User: The target is a DUF1090 domain-containing protein from Snodgrassella: MNYSRTLEGTLLALALSATFSAIAADNWQTCKEKQQQIEKQLQYARANNNQKQINRLNIQKTDIAQNCSNEDLRQKYTQKIDKLTNKINENQRKLDKAQAKGDIDKVTDLQNKLNENKAKLQQAKQNFARFEQAAKQ
The starting binder is a nanobody, numbered sequentially along its chain: QVQLVESGGGLVQPGGSLRLSCAASGFTLSDYNMYWVRQAPGKGPEWLSHMSKKDGSTKYTDSVKGRFTISRDNAKNTLYLQMNSLKPDDTAVYYCVAPNFENIGDTYWGQGTQVTVSS

The two are predicted to dock like this:
């Protein structure tokens, strides 16, 4: 069975928070989710008596409480999506030019780049939709 | 190479004043919410003051409000803490700290400067 044991918490809670494992790489987290991540890291640091890490995490916890805003995060995530969209549009324009010139190597490279960026945009839109749903909570 | 270096600590009598400096290198101070944090013997670190990266606004914990002032000189990439009306309870190692809640692993601490308030 290839699923991680998400059961270490509760089965229902892990099912509702299965999206957290997907958020670790890209920071599409809400302020509350960032706080929850810090609390988990604090538990680990305390269990290992890692005082330097405990001190570091406690200041980050304070910083989130004082300075994190979901509206600011939304603007940041929207800007990431806008940048990907603009990159796709520019790649499409370059591809059209390369096709008109018959530059086969350039067409192949640009097609691959376009496909990569479209996949990234699709993933970013999914991550943003998850963020918006979590931010309502 | 990122580095924070505190200076300006020392021995001072109750009621006295000190000005702490924190010189940053390898990054720009105004990109971070910058904190002054102290750690008294046998206690955990206590944040005292911070300056927001967003608009430069400042906040203070109640125990230092009205006595301590955080400021920044962007041209020198240096953070300051003016400490007035010092009390024996202010005795601690003082750190400047640059947390980054968007990248949790990237919190920078200085090595600290000792402040001792004693008769």
């Amino acid at each position: 069975m290839n699923y991680s044991r998400t059961l270490e918490g509760t089965l229902l809670a892990l099912a509702l928070s299965a999206t957290f494992s997907a958020i670790a790489a890209d920071n599409w987290q809400t302020c509350k989710e960032k706080q929850q991540q810090i609390e988990k890291q604090l538990q680990y640091a305390r269990a290992n008596n890692n005082q330097k890490q405990i001190n570091r995490l406690n200041i980050q916890k304070t910083d989130i409480a004082q300075n994190c805003s979901n509206e600011d995060l939304r603007q940041k995530y929207t800007q990431k999506i806008d940048k990907l969209t603009n990159k796709i549009n520019e790649n499409q324009r370059k591809l059209d030019k390369a096709q008109a010139k018959g530059d086969i190597d350039k067409v192949t490279d640009l097609q691959n780049k376009l496909n990569e960026n479209k996949a990234k945009l699709q993933q970013a839109k999914q991550n943003f939709a998850r963020f918006e749903q979590a931010a309502k909570q | 190479q990122v580095q924070l270096v505190e200076s300006g600590g020392g021995l001072v009598q109750p009621g006295g004043s000190l000005r702490l400096s924190c010189a940053a290198s390898g990054f720009t101070l105004s990109d971070y919410n910058m904190y002054w944090v102290r750690q008294a013997p046998g206690k955990g670190p206590e944040w005292l003051s911070h300056m927001s990266k967003k608009d430069g606004s400042t906040k203070y914990t109640d125990s230092v409000k009205g006595r301590f002032t955080i400021s920044r000189d962007n041209a020198k990439n240096t953070l300051y803490l003016q400490m007035n009306s010092l009390k024996p309870d202010d005795t601690a190692v003082y750190y400047c700290v640059a947390p980054n809640f968007e990248n949790i692993g990237d919190t920078y601490w200085g090595q600290g400067t000792q402040v001792t308030v004693s008769s």
Where do they meet?

Reply: On a mostly helical target surface that mixes hydrophobic residues such as I38 and I59 with polar and charged ones such as Q60, D63 and K76. All structures and binding effects here are computed, not measured. Each variant is compared with the reference, the best design so far.

User: Up, down or flat: binding after T107->Q in CDR3?

Reply: Flat, the model predicts. Threonine lies against target R56 and hydrogen-bonds to Q60. The longer glutamine keeps that bond and adds backbone bonding with R56 and contact with I59, but packing lost elsewhere may offset this. T107 stays.

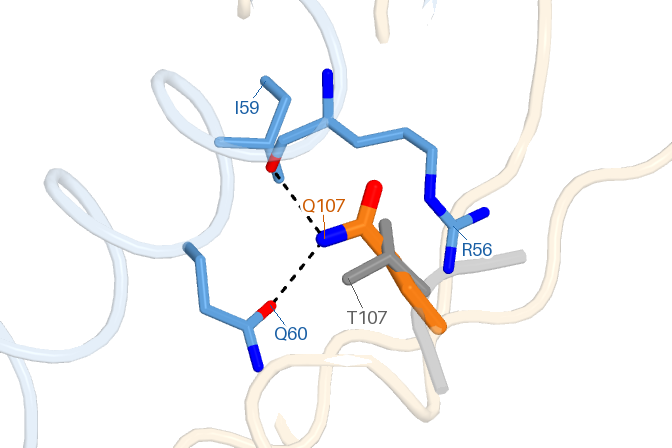
T107->Q beside target R56, I59 and Q60, with the old side chain gray, the new one orange and target residues blue. Dashes in these pictures mark polar contacts in a single prediction; the text counts only contacts that most of the models share.

User: Is E102->Y, also in CDR3, expected to keep, gain or lose binding?

Reply: Likely to lose it. Glutamate forms a salt bridge with target K76, which neutral tyrosine cannot do. The variant has no reliable pose, so its contacts are unknown.

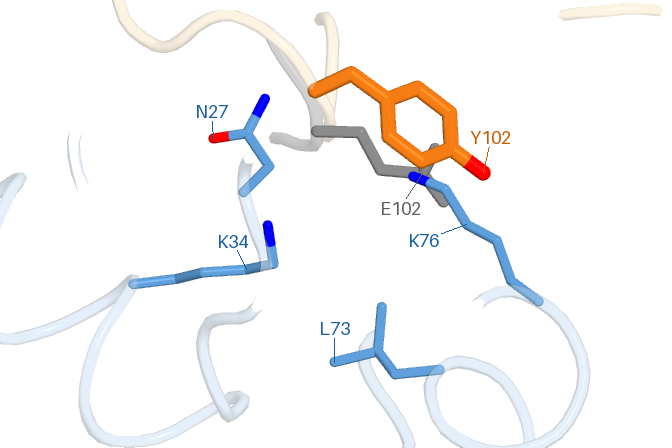
E102->Y overlaid on the reference pose, near target K34, L73 and K76.

User: Would E102->M hurt the binder's grip?

Reply: Yes, the predicted loss is large, and the placement is again uncertain. Methionine is flexible like glutamate but uncharged, which suggests that shape alone is not enough beside target K76.

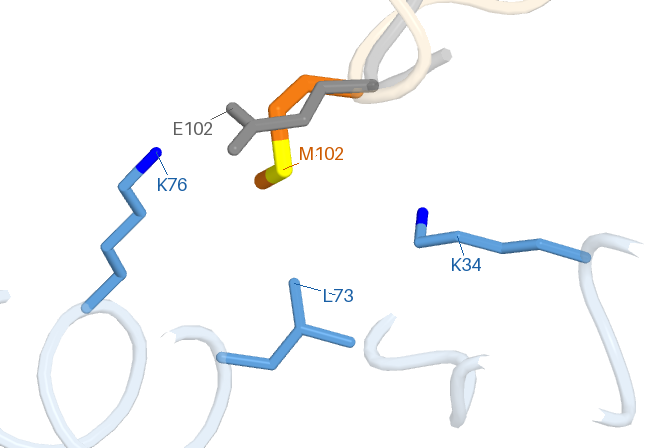
E102->M with target K34, L73 and K76.

User: After V97->P and I104->T together in CDR3, does binding go down?

Reply: It is predicted to fall sharply. Valine touches target I59, while isoleucine rests on Q37, I38 and Q60. Proline may distort the loop's base and threonine offers less hydrophobic surface, but no dependable pose emerges and the effects cannot be separated.

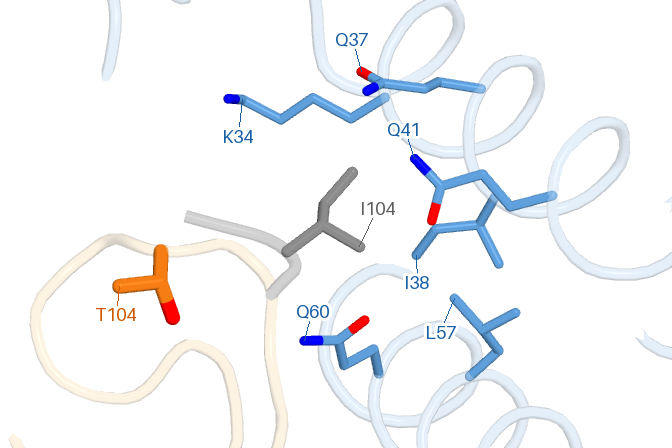
I104->T overlaid on the reference pose, near target Q37, I38 and Q60.

User: Is the E102->S variant a weaker or stronger partner?

Reply: Weaker, in the model. Serine hydrogen-bonds to target K76 in place of the salt bridge, and nearby backbone bonds rearrange. All three neutral replacements fare worse, so the negative charge probably matters. E102 stays.

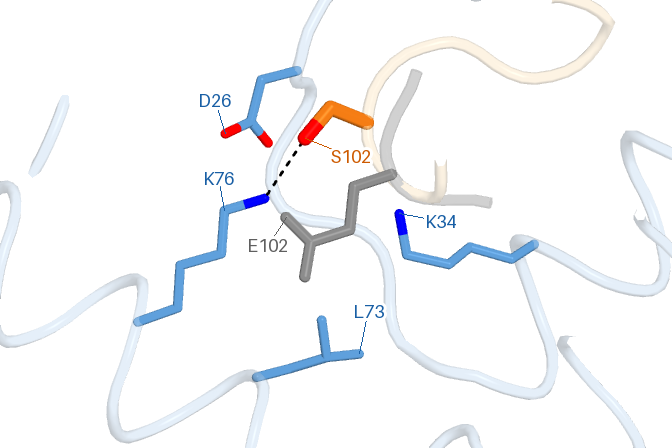
E102->S with target K34, L73 and K76.

User: Is binding impaired by H50->S in CDR2?

Reply: No, it is predicted to improve. Histidine presses on target Q66 and hydrogen-bonds to Q66 and N67. Serine keeps only the Q66 bond, while binder K59 gains one to that residue's backbone. Perhaps the smaller side chain lets its neighbours settle. This becomes the reference.

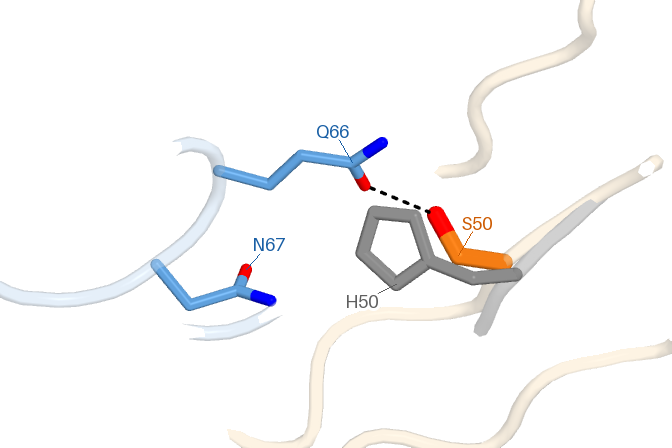
H50->S with target Q66 and N67.

User: Which way does binding move with P99->L in CDR3?

Reply: Up, by prediction. Both residues contact target I59, Q60 and D63, but leucine may fill that space better and frees the backbone from proline's ring. Binder F101 gains a backbone bond to D63, though two bonds to target Q60 disappear. L99 is carried forward.

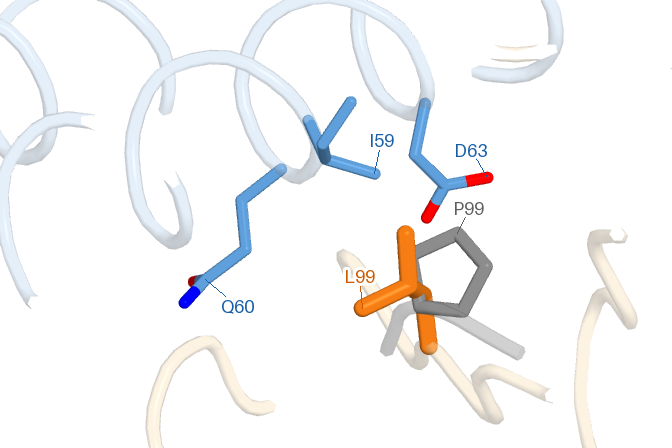
P99->L with target I59, Q60 and D63.

User: Should L99->N keep, gain or lose binding?

Reply: It is expected to lose a great deal, and the model cannot place it confidently. Asparagine is near leucine's size but polar, and plausibly a poor partner for target I59.

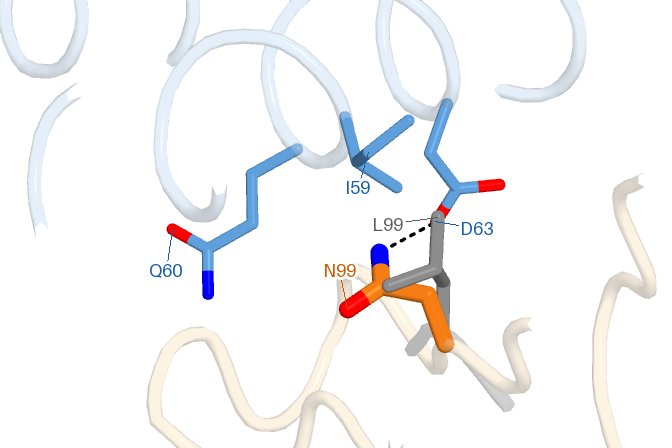
L99->N with target I59, Q60 and D63.

User: Would F101->Y with T107->R loosen the grip?

Reply: No, the pair is predicted to tighten it. Like phenylalanine, tyrosine lies against target N67 and C68, but it trades I64 for L73, and its backbone bonds to K34 instead of D63. Where threonine only leans on target Q60, the long arginine hydrogen-bonds to both Q41 and Q60. Either change could be responsible, and both enter the reference.

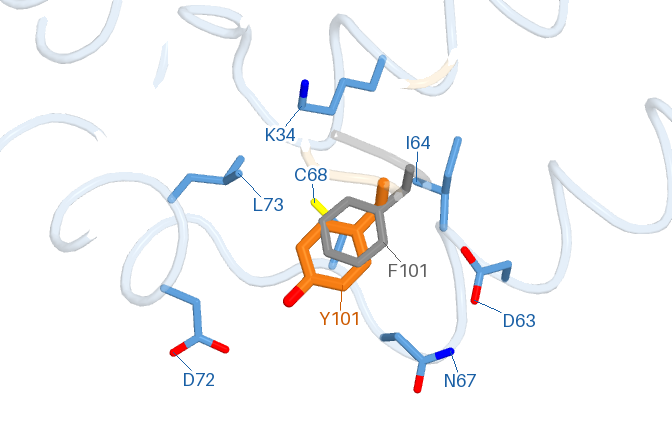
F101->Y with target K34, D63, I64, N67, C68 and L73.

User: Does binding drop after the reversal S50->H?

Reply: It stays about level in the prediction. Serine by now has no consistent target contact, and histidine only grazes target N67. Serine's earlier advantage seems to depend on the surrounding design. S50 stays.

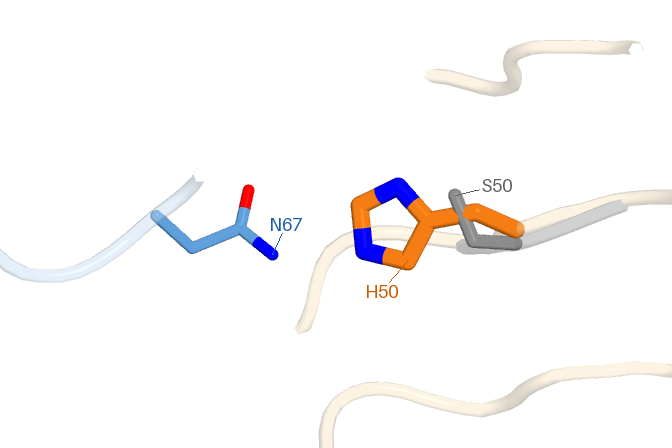
S50->H with target N67.

User: Do L99->P and Y101->F together make a weaker or stronger partner?

Reply: Much weaker, the model suggests. The binder shifts, and neither position holds a stable contact, giving up leucine's patch around target I59 and tyrosine's around C68. Binder E102 and I104 also lose contacts. Both residues are tolerated in the starting design, so context, possibly binder R107, appears to matter.

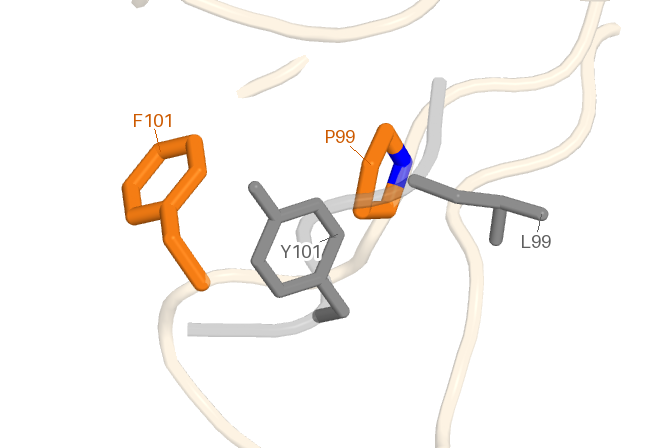
L99->P and Y101->F, with the old binder overlaid on the new pose and no target residue close enough to draw.

User: Is binding impaired by N33->V in CDR1 plus K54->E in CDR2?

Reply: Yes, severely, as predicted, with no trustworthy pose. Asparagine hydrogen-bonds to target D63, which valine's side chain cannot do. Lysine forms a salt bridge with target D72, which glutamate would tend to repel. Neither change can be blamed individually.

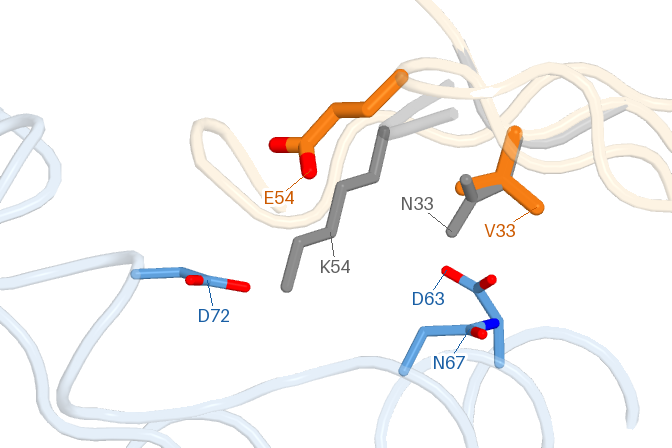
N33->V and K54->E overlaid on the reference pose, near target D63, N67 and D72.

User: Up, down or flat for Y101->L?

Reply: Far down, in the prediction. Leucine keeps the backbone bond to target K34 and contact with N67 and C68, and swaps L73 for D63 and I64. The contacts alone hardly explain so large a drop. An aromatic ring's flat face and reach may be what suits this spot.

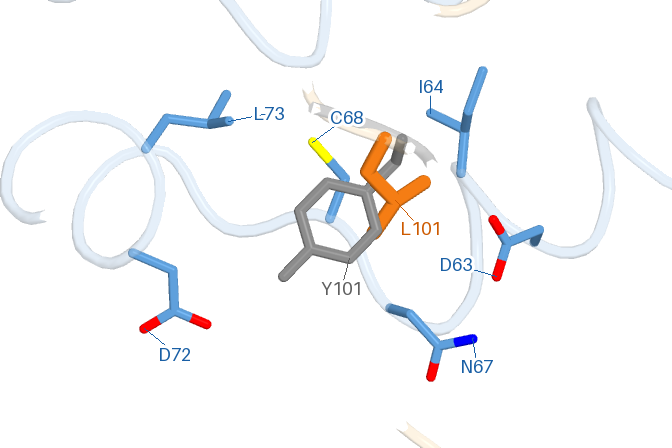
Y101->L with target D63, I64, N67, C68 and L73.

User: Is L99->G likely to keep, gain or lose binding?

Reply: A heavy loss is expected, without a settled pose. Glycine removes the side chain covering target I59, Q60 and D63, and may loosen the loop. Alongside the proline and asparagine results, this points to a need for hydrophobic bulk.

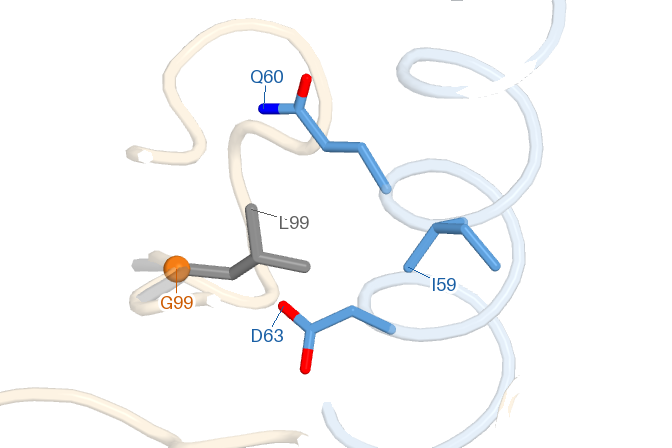
L99->G overlaid on the reference pose, near target I59, Q60 and D63.

User: Would K53->A in CDR2 hurt the grip?

Reply: Yes, predicted binding weakens. Neither residue touches the target consistently, and binder E102 even gains a salt bridge to target K76, so the contacts do not explain it. K53 stays.

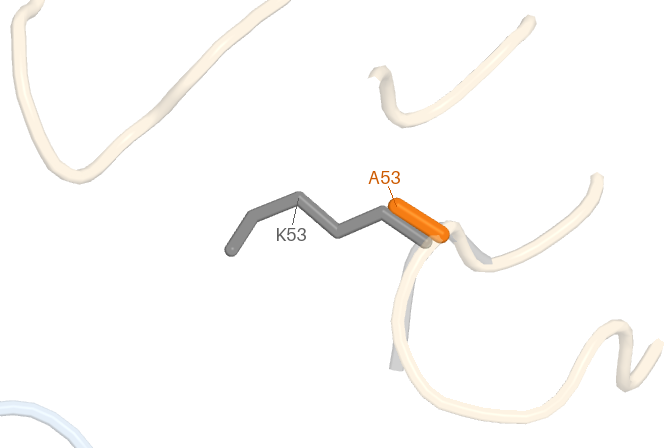
K53->A, with no target residue close enough to draw.

User: Which design is best overall?

Reply: The one with H50->S, P99->L, F101->Y and T107->R, which has a confidently modelled interface and is predicted to bind far better than the start: QVQLVESGGGLVQPGGSLRLSCAASGFTLSDYNMYWVRQAPGKGPEWLSSMSKKDGSTKYTDSVKGRFTISRDNAKNTLYLQMNSLKPDDTAVYYCVALNYENIGDRYWGQGTQVTVSS

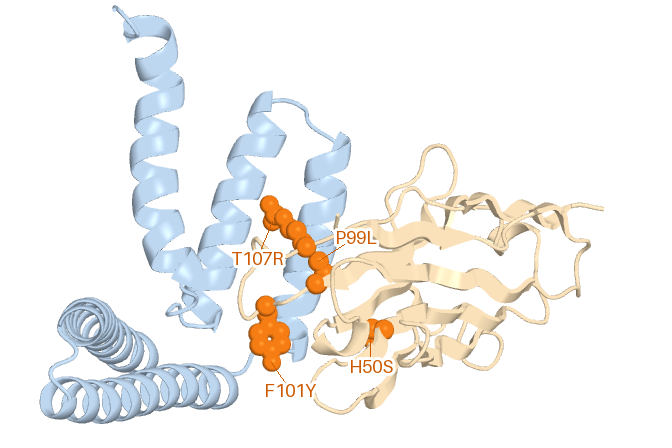
The final complex, with the target pale blue, the binder pale orange and the changed side chains as orange spheres.

User: What does this target want from a binder?

Reply: The predictions favor a bulky hydrophobic residue at binder position 99, over target I59, Q60 and D63, and an aromatic at 101, against N67, C68 and L73. Binder V37 and W109 also cover I59, and I104 covers I38, though none is varied alone.

Around this core, they favor complementary polar groups: binder N33 and Y35 bonding to target D63, K54 opposite D72, and R107 reaching Q41 and Q60, with the last three changed positions supported only by paired changes. Glutamate is preferred at 102, although in the final model it packs against target L73 and K76 without a steady salt bridge. Position 50 ends up accepting serine or histidine.

The predictions argue against asparagine or glycine at 99, leucine at 101, neutral residues at 102 and alanine at 53. They also disfavor the pairs V97->P with I104->T, N33->V with K54->E, and L99->P with Y101->F.